# Side-chain replacements in a minibinder designed against YflN

The target is the putative metallo-hydrolase YflN from Eubacteriales.

Target sequence: MLVTDGIHLIDGVKGAHVYVVTGLHTFLVDSGMPGQEDRILKYLNSIGLDPTAAEGIILTHYDIDHVGSAVILQKTMKCPLYAHSLEIPFINGQLKRHGIKRWLPLLTRPIYGKLTIPENICSLKDQKLFGEWEIIPTPGHTPGHIVLYRNGVAIVGDLFQGGELRLAPKFFTWDKEKLIESARTITSRPLRWILPGHGPATPASSHWLDNLQRTLK

Starting binder sequence: MKKISRKELIERFKKLSEVLPEKYGLDANIVYANENIPGLIAFEIGDNLVVLIADNDDDDDDDVERDWRAVFFDEDADSFKEIDLEKLLKLGE

Modelled complex:
């Protein structure tokens, strides 16, 4: 569904939300669980978007429910994958994910399928922009987690959940102090819309932003 | 354990969240229940994590009865152990 500023939230994707950014530049943000490629491609076709015209797929962080369909989409769409350099070793299998996240791909495989490892991922470490979108490092949930920001719209991955704007649970968080700092950084920016990986797209005029700031202390 | 729907499982764990603190002194919460990943639920009991995993059905319908596994995550061992879900749910009765 269209949310704001030519940004679509793809309905029915298993896992985290997948966003399509349209306009002067066209790209995807995240890719859902494994096996979501057909649902994503059908949505692109339904809005008249040629999948091969996309400039890339930006991965906010390494969690299985964000990167799960990235490999097959990369091949079908013939576009690059992008992630922060600190995420890449976890996505490409050089490093094991932290805590329960190490085991989630194994535990969920019977339901959602095998997580496929991408061969090539372009680094965003020193890149401050993707088109007109600012790339903001927001470590905490994962070491190299990023937010995309433009004109008061923030695509926030798992920095916080939508609706009630809650921080990620401790069992899914790499570094709680860095998560809090990153949340303070983003909520101090001018905001119109918060587009999370989980939960509803949230207007910044909602009272939940005030509640989140109280939680941040 | 008999098949149980996701909707009923969540209701049973919400009941556990009310009962465990009162009867056993254990704080308890559902800490992960994403409608876009319906086969995965996480439940905190005290300082421990229990993960609930559907075995073989990727249906979005919360009323569909499924087989569920319960696994306890051991942070110190970086491992998990399967536990008796029916026994856990009975604590809420």
């Amino acid at each position: 569904m269209l949310v704001t500023d030519g940004i679509h939230l793809i309905d029915g994707v298993k896992g985290a939300h997948v966003y399509v950014v349209t306009g002067l530049h066209t790209f995807l943000v995240d890719s859902g669980m494994p096996g979501q490629e057909d649902r994503i491609l059908k949505y692109l076709n339904s809005i008249g978007l040629d999948p091969t015209a996309a400039e890339g797929i930006i991965l906010t962080h390494y969690d299985i429910d964000h990167v799960g369909s990235a490999v097959i989409l990369q091949k079908t769409m013939k576009c690059p994958l992008y992630a922060h350099s600190l995420e890449i070793p976890f996505i490409n299998g050089q490093l094991k994910r932290h805590g329960i996240k190490r085991w989630l791909p194994l535990l969920t495989r019977p339901i959602y399928g095998k997580l496929t490892i991408p061969e090539n991922i372009c680094s965003l470490k020193d890149q401050k922009l993707f088109g007109e979108w600012e790339i903001i490092p927001t470590p905490g949930h994962t070491p190299g987690h990023i937010v995309l920001y433009r004109n008061g719209v923030a695509i926030v991955g798992d920095l916080f959940q939508g609706g009630e704007l809650r921080l990620a649970p401790k069992f899914f968080t790499w570094d709680k102090e860095k998560l809090i700092e990153s949340a303070r950084t983003i909520t101090s920016r001018p905001l119109r819309w918060i587009l999370p990986g989980h939960g509803p797209a949230t207007p910044a005029s909602s009272h939940w932003l005030d509640n989140l700031q109280r939680t941040l202390k | 354990m008999k098949k149980i729907s996701r909707k009923e499982l969540i209701e049973r764990f919400k009941k556990l969240s009310e009962v465990l603190p009162e009867k056993y002194g254990l704080d308890a919460n559902i800490v992960y229940a994403n409608e876009n990943i319906p086969g995965l639920i996480a439940f905190e009991i005290g300082d421990n994590l229990v993960v609930l995993i559907a075995d073989n059905d990727d249906d979005d319908d919360d009323d569909v009865e499924r087989d569920w596994r319960a696994v306890f995550f051991d942070e110190d061992a970086d491992s998990f152990k399967e536990i008796d879900l029916e026994k856990l749910l009975k604590l809420g009765e």

All structures and binding effects described here are computed predictions, and none has been tested by experiment.

1. The binder replacement F73Y is predicted to be neutral. F73, on the fourth strand, rests against target G99, I100 and W103, and tyrosine keeps all of these contacts. The aromatic ring appears to do the work, with no evident gain from the added hydroxyl. The starting sequence remains the best design so far.

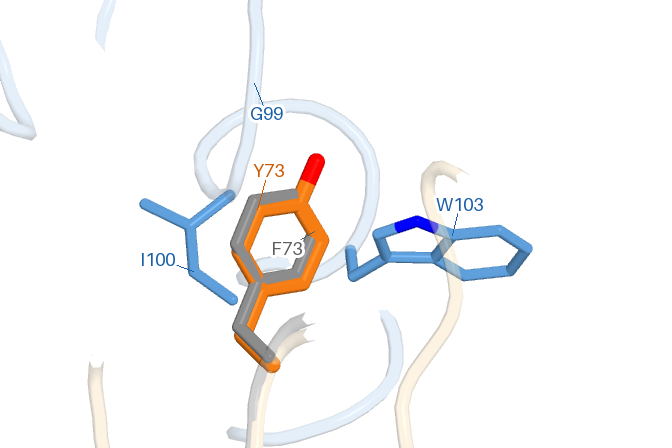
F73Y beside target G99, I100 and W103, with the old side chain in gray, the new one in orange and target residues in blue. Each close-up shows one of several predicted models, with close polar atoms joined by dashes; the text counts only contacts that most of the models share.

2. With A42I, D57S and E75W together, predicted affinity falls. Isoleucine on the binder's second strand firms up a marginal contact with target F172, and the loop tryptophan does the same with target F171. Loop residue 57 loses its faint contact with target I111, which binder N56 now meets, and binder V51 leaves target I100. The added hydrophobic packing evidently does not offset the costs, although no single replacement can be blamed. All three are dropped.

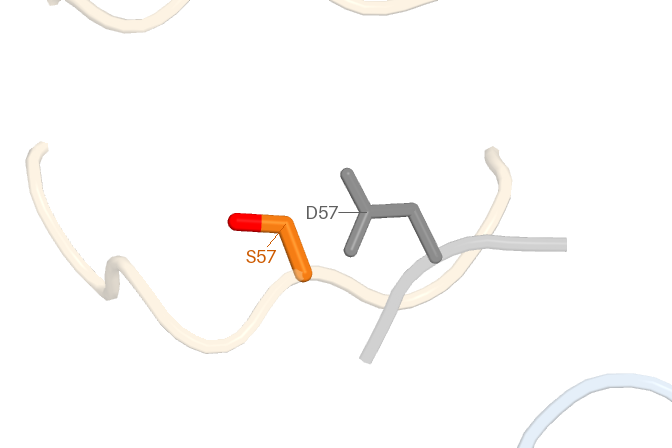
D57S, with no target residue near enough to be drawn.

3. The loop mutant N36E/I37L leaves predicted affinity about the same. E36 retains the backbone hydrogen bond to target G15 and adds bonds to target H17 and the G199 backbone. L37 still packs against target G15, M33 and Y112 but no longer D65, and binder N34 loses its hydrogen bond to target H198. Gains and losses may cancel, and the pair is not kept.

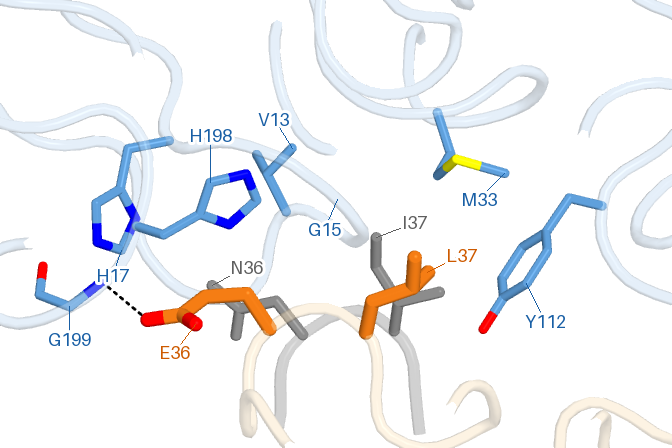
N36E and I37L among target V13, G15, H17, M33, Y112, H198 and G199.

4. E75H has no appreciable effect on predicted binding. The binder's loop glutamate only grazes target F171, and histidine finds no stable partner, so little appears to be at stake in this exchange. E75 stays.

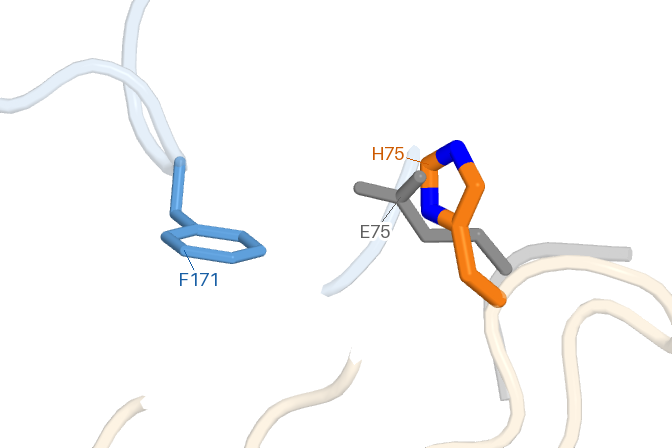
E75H near target F171.

5. Combining V31M, L49I and D78W is predicted to be strongly deleterious. The mutant cannot be placed reliably on the target, so its contacts are unknown. In the starting binder, V31 on the first strand just reaches target P169, and L49 on the third packs against target I100 and F171. D78, on the fifth, forms a salt bridge with target R102 and a hydrogen bond with W103. Tryptophan cannot supply that charge pairing, but the other replacements may also contribute. The mutant is discarded.

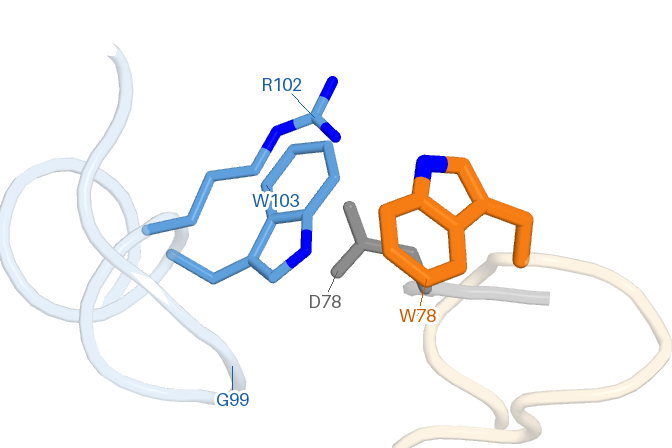
D78W laid onto the earlier design's pose, beside target G99, R102 and W103.

6. Predicted affinity holds roughly steady with I37A. The binder's loop isoleucine lies against target G15, M33, D65 and Y112, whereas alanine only brushes G15, M33 and Y112. Nearby, binder L40 shifts from target L104 to T108, and binder N36 packs less closely on target G15. The contacts do not explain why so much lost packing costs so little. I37 is retained.

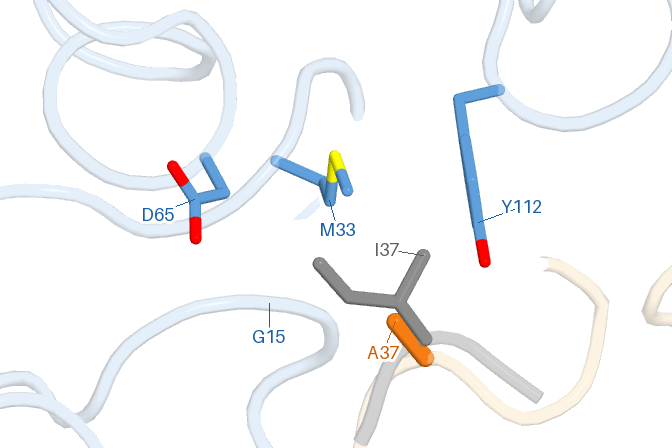
I37A with target G15, M33, D65 and Y112.

7. The N34D mutant is expected to be a stronger binder. Asparagine in this binder loop already hydrogen-bonds to target H198; aspartate keeps the bond and also packs against the histidine, while binder N36 loosens its packing on target G15. A carboxylate is a good acceptor for a histidine NH group, which may account for the gain at nearly unchanged side-chain size. This mutant becomes the best design so far.

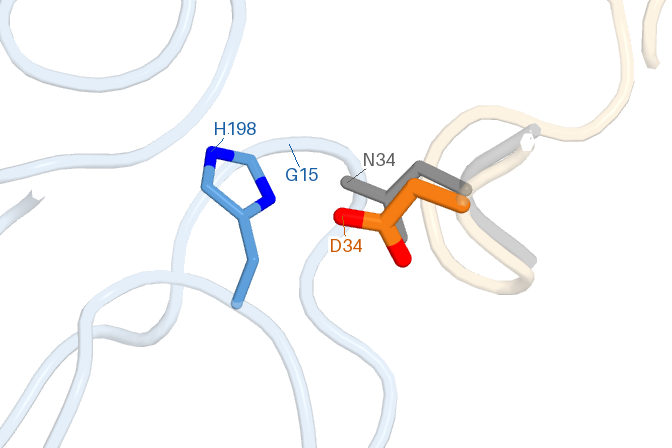
N34D near target G15 and H198.

8. Replacing the new aspartate, in D34T, is predicted to be roughly neutral. Threonine loses the hydrogen bond to target H198 and makes only glancing contact with it. Binder N36 gains a hydrogen bond to the target G15 backbone, and binder L40 leaves target L104. The new bond may compensate, and the result suggests that binder residue 34 need not bond to the histidine. D34 is carried forward.

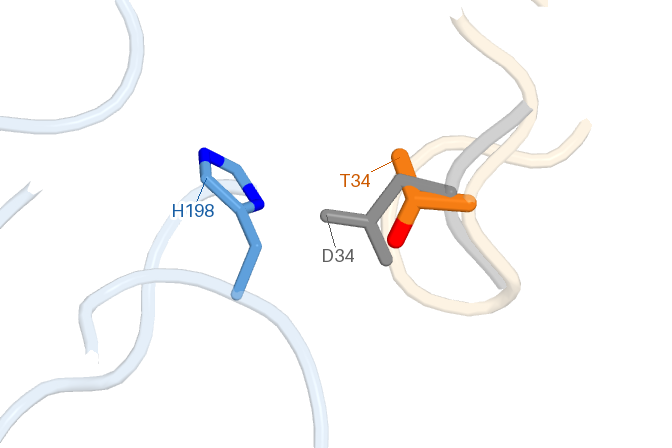
D34T beside target H198.

9. I37L, now on its own in the D34 design, produces no clear change in predicted affinity. Leucine preserves the packing against target G15 and Y112 and trades D65 for M33. Together with the alanine result, this suggests that binder position 37 tolerates aliphatic side chains of varied shape and size. The replacement is not adopted.

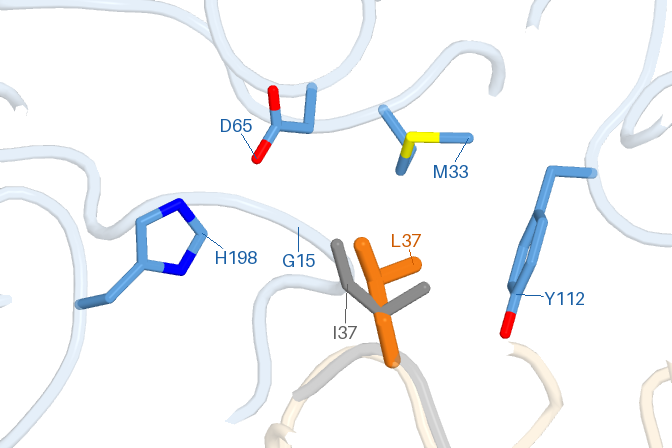
I37L among target G15, M33, D65, Y112 and H198.

10. The N36K/A42G mutant is expected to be a weaker binder. K36 keeps the hydrogen bonds to target G15 and H17, packs against H17 and adds a bond to the target V13 backbone. Glycine, however, removes the contact that binder A42 makes with target F172 in the best design so far. Packing is also lost between binder D34 and target H198, and between binder D57 and target Y112. A flexible glycine may weaken the strand as well, but the two effects are not separated. Neither replacement is kept.

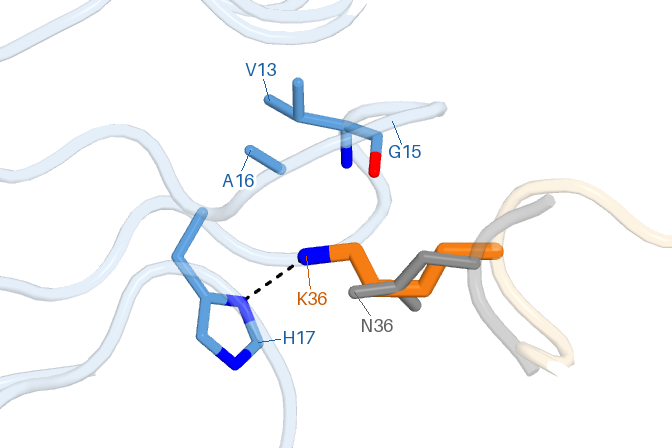
N36K alongside target V13, G15, A16 and H17.

11. Predicted affinity falls sharply with L40A, D60N and R69E. No trustworthy bound arrangement emerges, so only the earlier contacts are informative. Binder L40, on the second strand, packs against target L104; loop residue D60 forms a salt bridge with target K14; and R69, on the fourth strand, lies at the edge of target L107. The mutant shrinks a hydrophobic side chain, removes a paired charge and reverses another charge, any of which could matter. It is set aside.

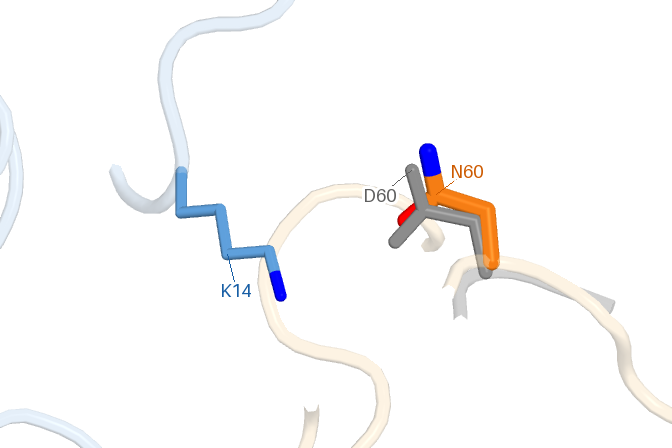
D60N near target K14.

12. A42Q is predicted to make little difference. Glutamine packs against target F172, as alanine does, while binder I37 gains contact with target M33 and binder D47 forms a salt bridge with target K170. The site evidently has room for a longer side chain, although this polar one brings no net gain. A42 remains for the next mutant.

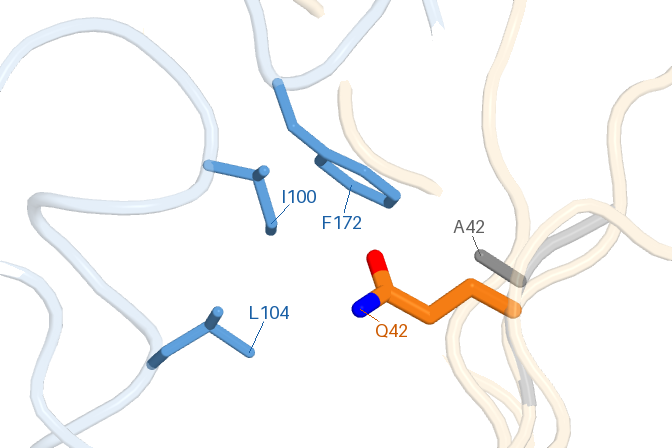
A42Q with target I100, L104 and F172.

13. The pair G39P and L49S is predicted to be deleterious. Proline packs against target I111 and Y112, which the binder's loop glycine scarcely reaches. Serine keeps contact with target F171 but loses I100. Binder A42 and E44 also lose their packing on target F172 and F171, respectively, while binder D78 gains packing on target R102. A small polar residue probably covers this hydrophobic surface poorly, though proline could carry its own cost. Both are rejected.

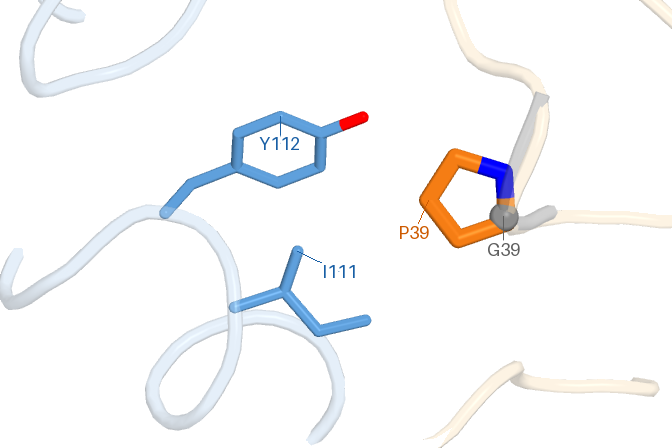
G39P next to target I111 and Y112.

14. With L49T alone, predicted affinity falls. Threonine holds neither target I100 nor F171, both of which leucine contacts. Binder V31 and A42 now meet target F171 and binder D78 packs on target R102, but the contacts of binder A42 with target F172 and binder E44 with target F171 disappear. This single replacement supports the inference that leucine's length and nonpolar character are needed to span the two target side chains. L49 is retained.

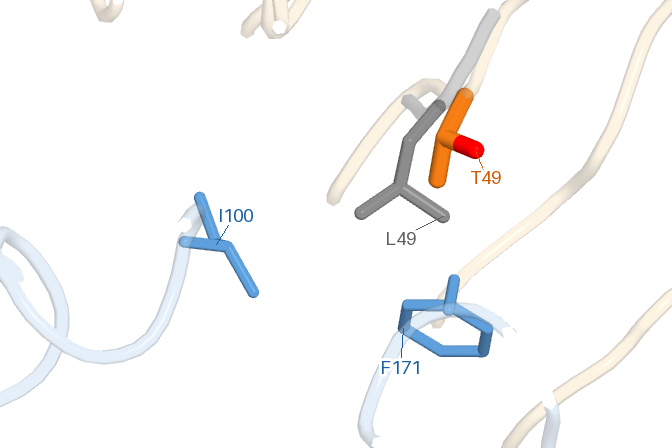
L49T near target I100 and F171.

15. A54P combined with D57S is expected to give a weaker binder. Proline on the third strand packs more closely against target I111 than alanine does. In the best design so far, binder D57 forms a salt bridge with target K14, packs against I111 and Y112 and hydrogen-bonds to Y112; serine maintains none of this. Binder D34 also releases target H198, and binder N36 loses its bond to target H17. Loss of the aspartate is a plausible cause, but proline may also distort the strand. The pair is dropped.

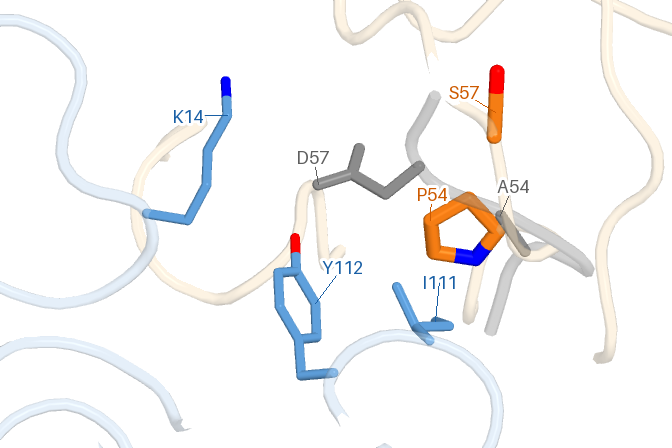
D57S and A54P with target K14, I111 and Y112.

16. Predicted affinity rises with V31I and A42F. I31 packs against target F171, where valine only skims P169, and F42 reaches target L104 as well as F172. Binder Y32 gains packing and a hydrogen bond with target H198, and binder I37 meets target M33. In exchange, binder D34 and L40 lose packing on target H198 and L104, respectively, and binder D57 loses its bond to target Y112. Fuller coverage of the hydrophobic surface probably helps, though the individual contributions are unresolved. Both join N34D in the best design so far.

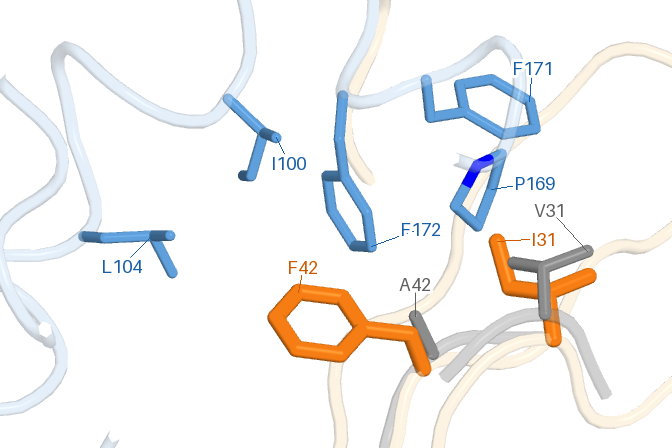
A42F and V31I among target I100, L104, P169, F171 and F172.

17. The G39M/L49D mutant is expected to be a much weaker binder. Methionine packs against target T108, I111 and Y112 in place of glycine's backbone hydrogen bond to Y112. D49 touches target F171 but abandons I100. Binder I37 loses target M33 and Y112, and binder E44 loses target F171, although binder F42 gains F171 and binder D57 regains its bond to target Y112. Placing a charge against a hydrophobic patch is the likely liability, in line with the serine and threonine mutants, but G39M is not tested separately. Neither is carried forward.

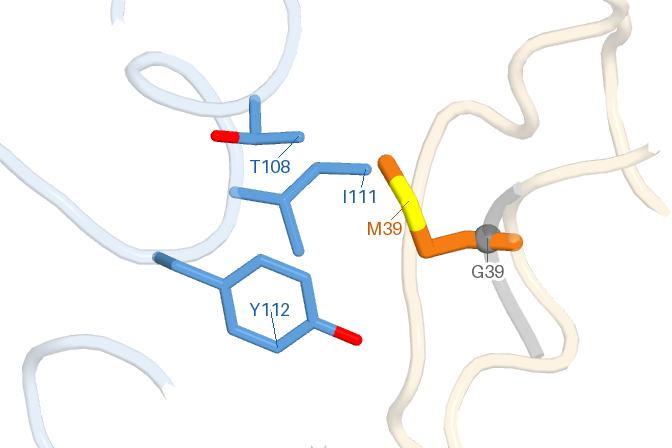
G39M against target T108, I111 and Y112.

18. The combination of I37M, G39E and F80V is predicted to be beneficial. M37 keeps the packing against target G15, M33 and D65 but gives up Y112. E39 forms a salt bridge with target K14, packs against I111 and Y112, and hydrogen-bonds to Y112. On the binder's fifth strand, V80 retains target W103 while losing phenylalanine's contacts with L106 and L107. Glutamate suits a site with a lysine beside nonpolar surface, but the gain can be assigned only to the three replacements together. All are kept.

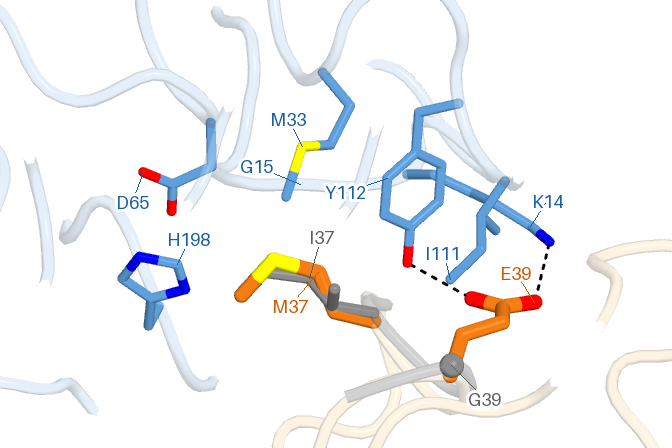
I37M and G39E among target K14, G15, M33, D65, I111, Y112 and H198.

The best design overall carries V31I, N34D, I37M, G39E, A42F and F80V. It is expected to be a much stronger binder than the starting sequence, and its interface is modeled with confidence.

Final binder sequence: MKKISRKELIERFKKLSEVLPEKYGLDANIIYADENMPELIFFEIGDNLVVLIADNDDDDDDDVERDWRAVFFDEDADSVKEIDLEKLLKLGE

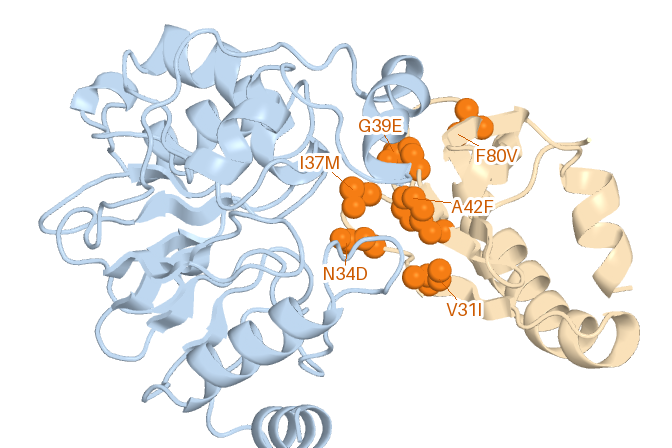
The final complex, with the target in pale blue, the binder in pale orange and side chains that differ from the start as orange spheres.

The predictions favor a binder whose strands cover the target's hydrophobic surface with nonpolar side chains. Leucine at binder position 49, spanning target I100 and F171, is the best-supported requirement. Isoleucine at 31 and phenylalanine at 42 are favored as a pair, extending coverage over target P169, F171, F172 and L104. Either phenylalanine or tyrosine serves at binder position 73, against target G99, I100 and W103. Binder Y32, V51, I53 and V71 add further packing, although alternatives there are untested.

Around this surface, the models favor acidic residues facing the target's basic and hydrogen-bonding groups. Binder D34 at target H198 is the only individually isolated predicted gain, though threonine performs similarly. Binder E39 and D60 pair with target K14, where binder D57 also makes a hydrogen bond, while binder E44 pairs with target K170 and binder D78 with target R102. The separate value of these contacts is not established. The loop backbone at binder position 36 bonds to target G15, and neighboring position 37 accepts several nonpolar side chains.

The predictions argue most clearly against small polar or charged residues at binder position 49. With less certainty, since each appears only in combined mutants, they also disfavor glycine at 42, shortening L40, reversing the charge of R69, and removing the aspartates at 57, 60 or 78.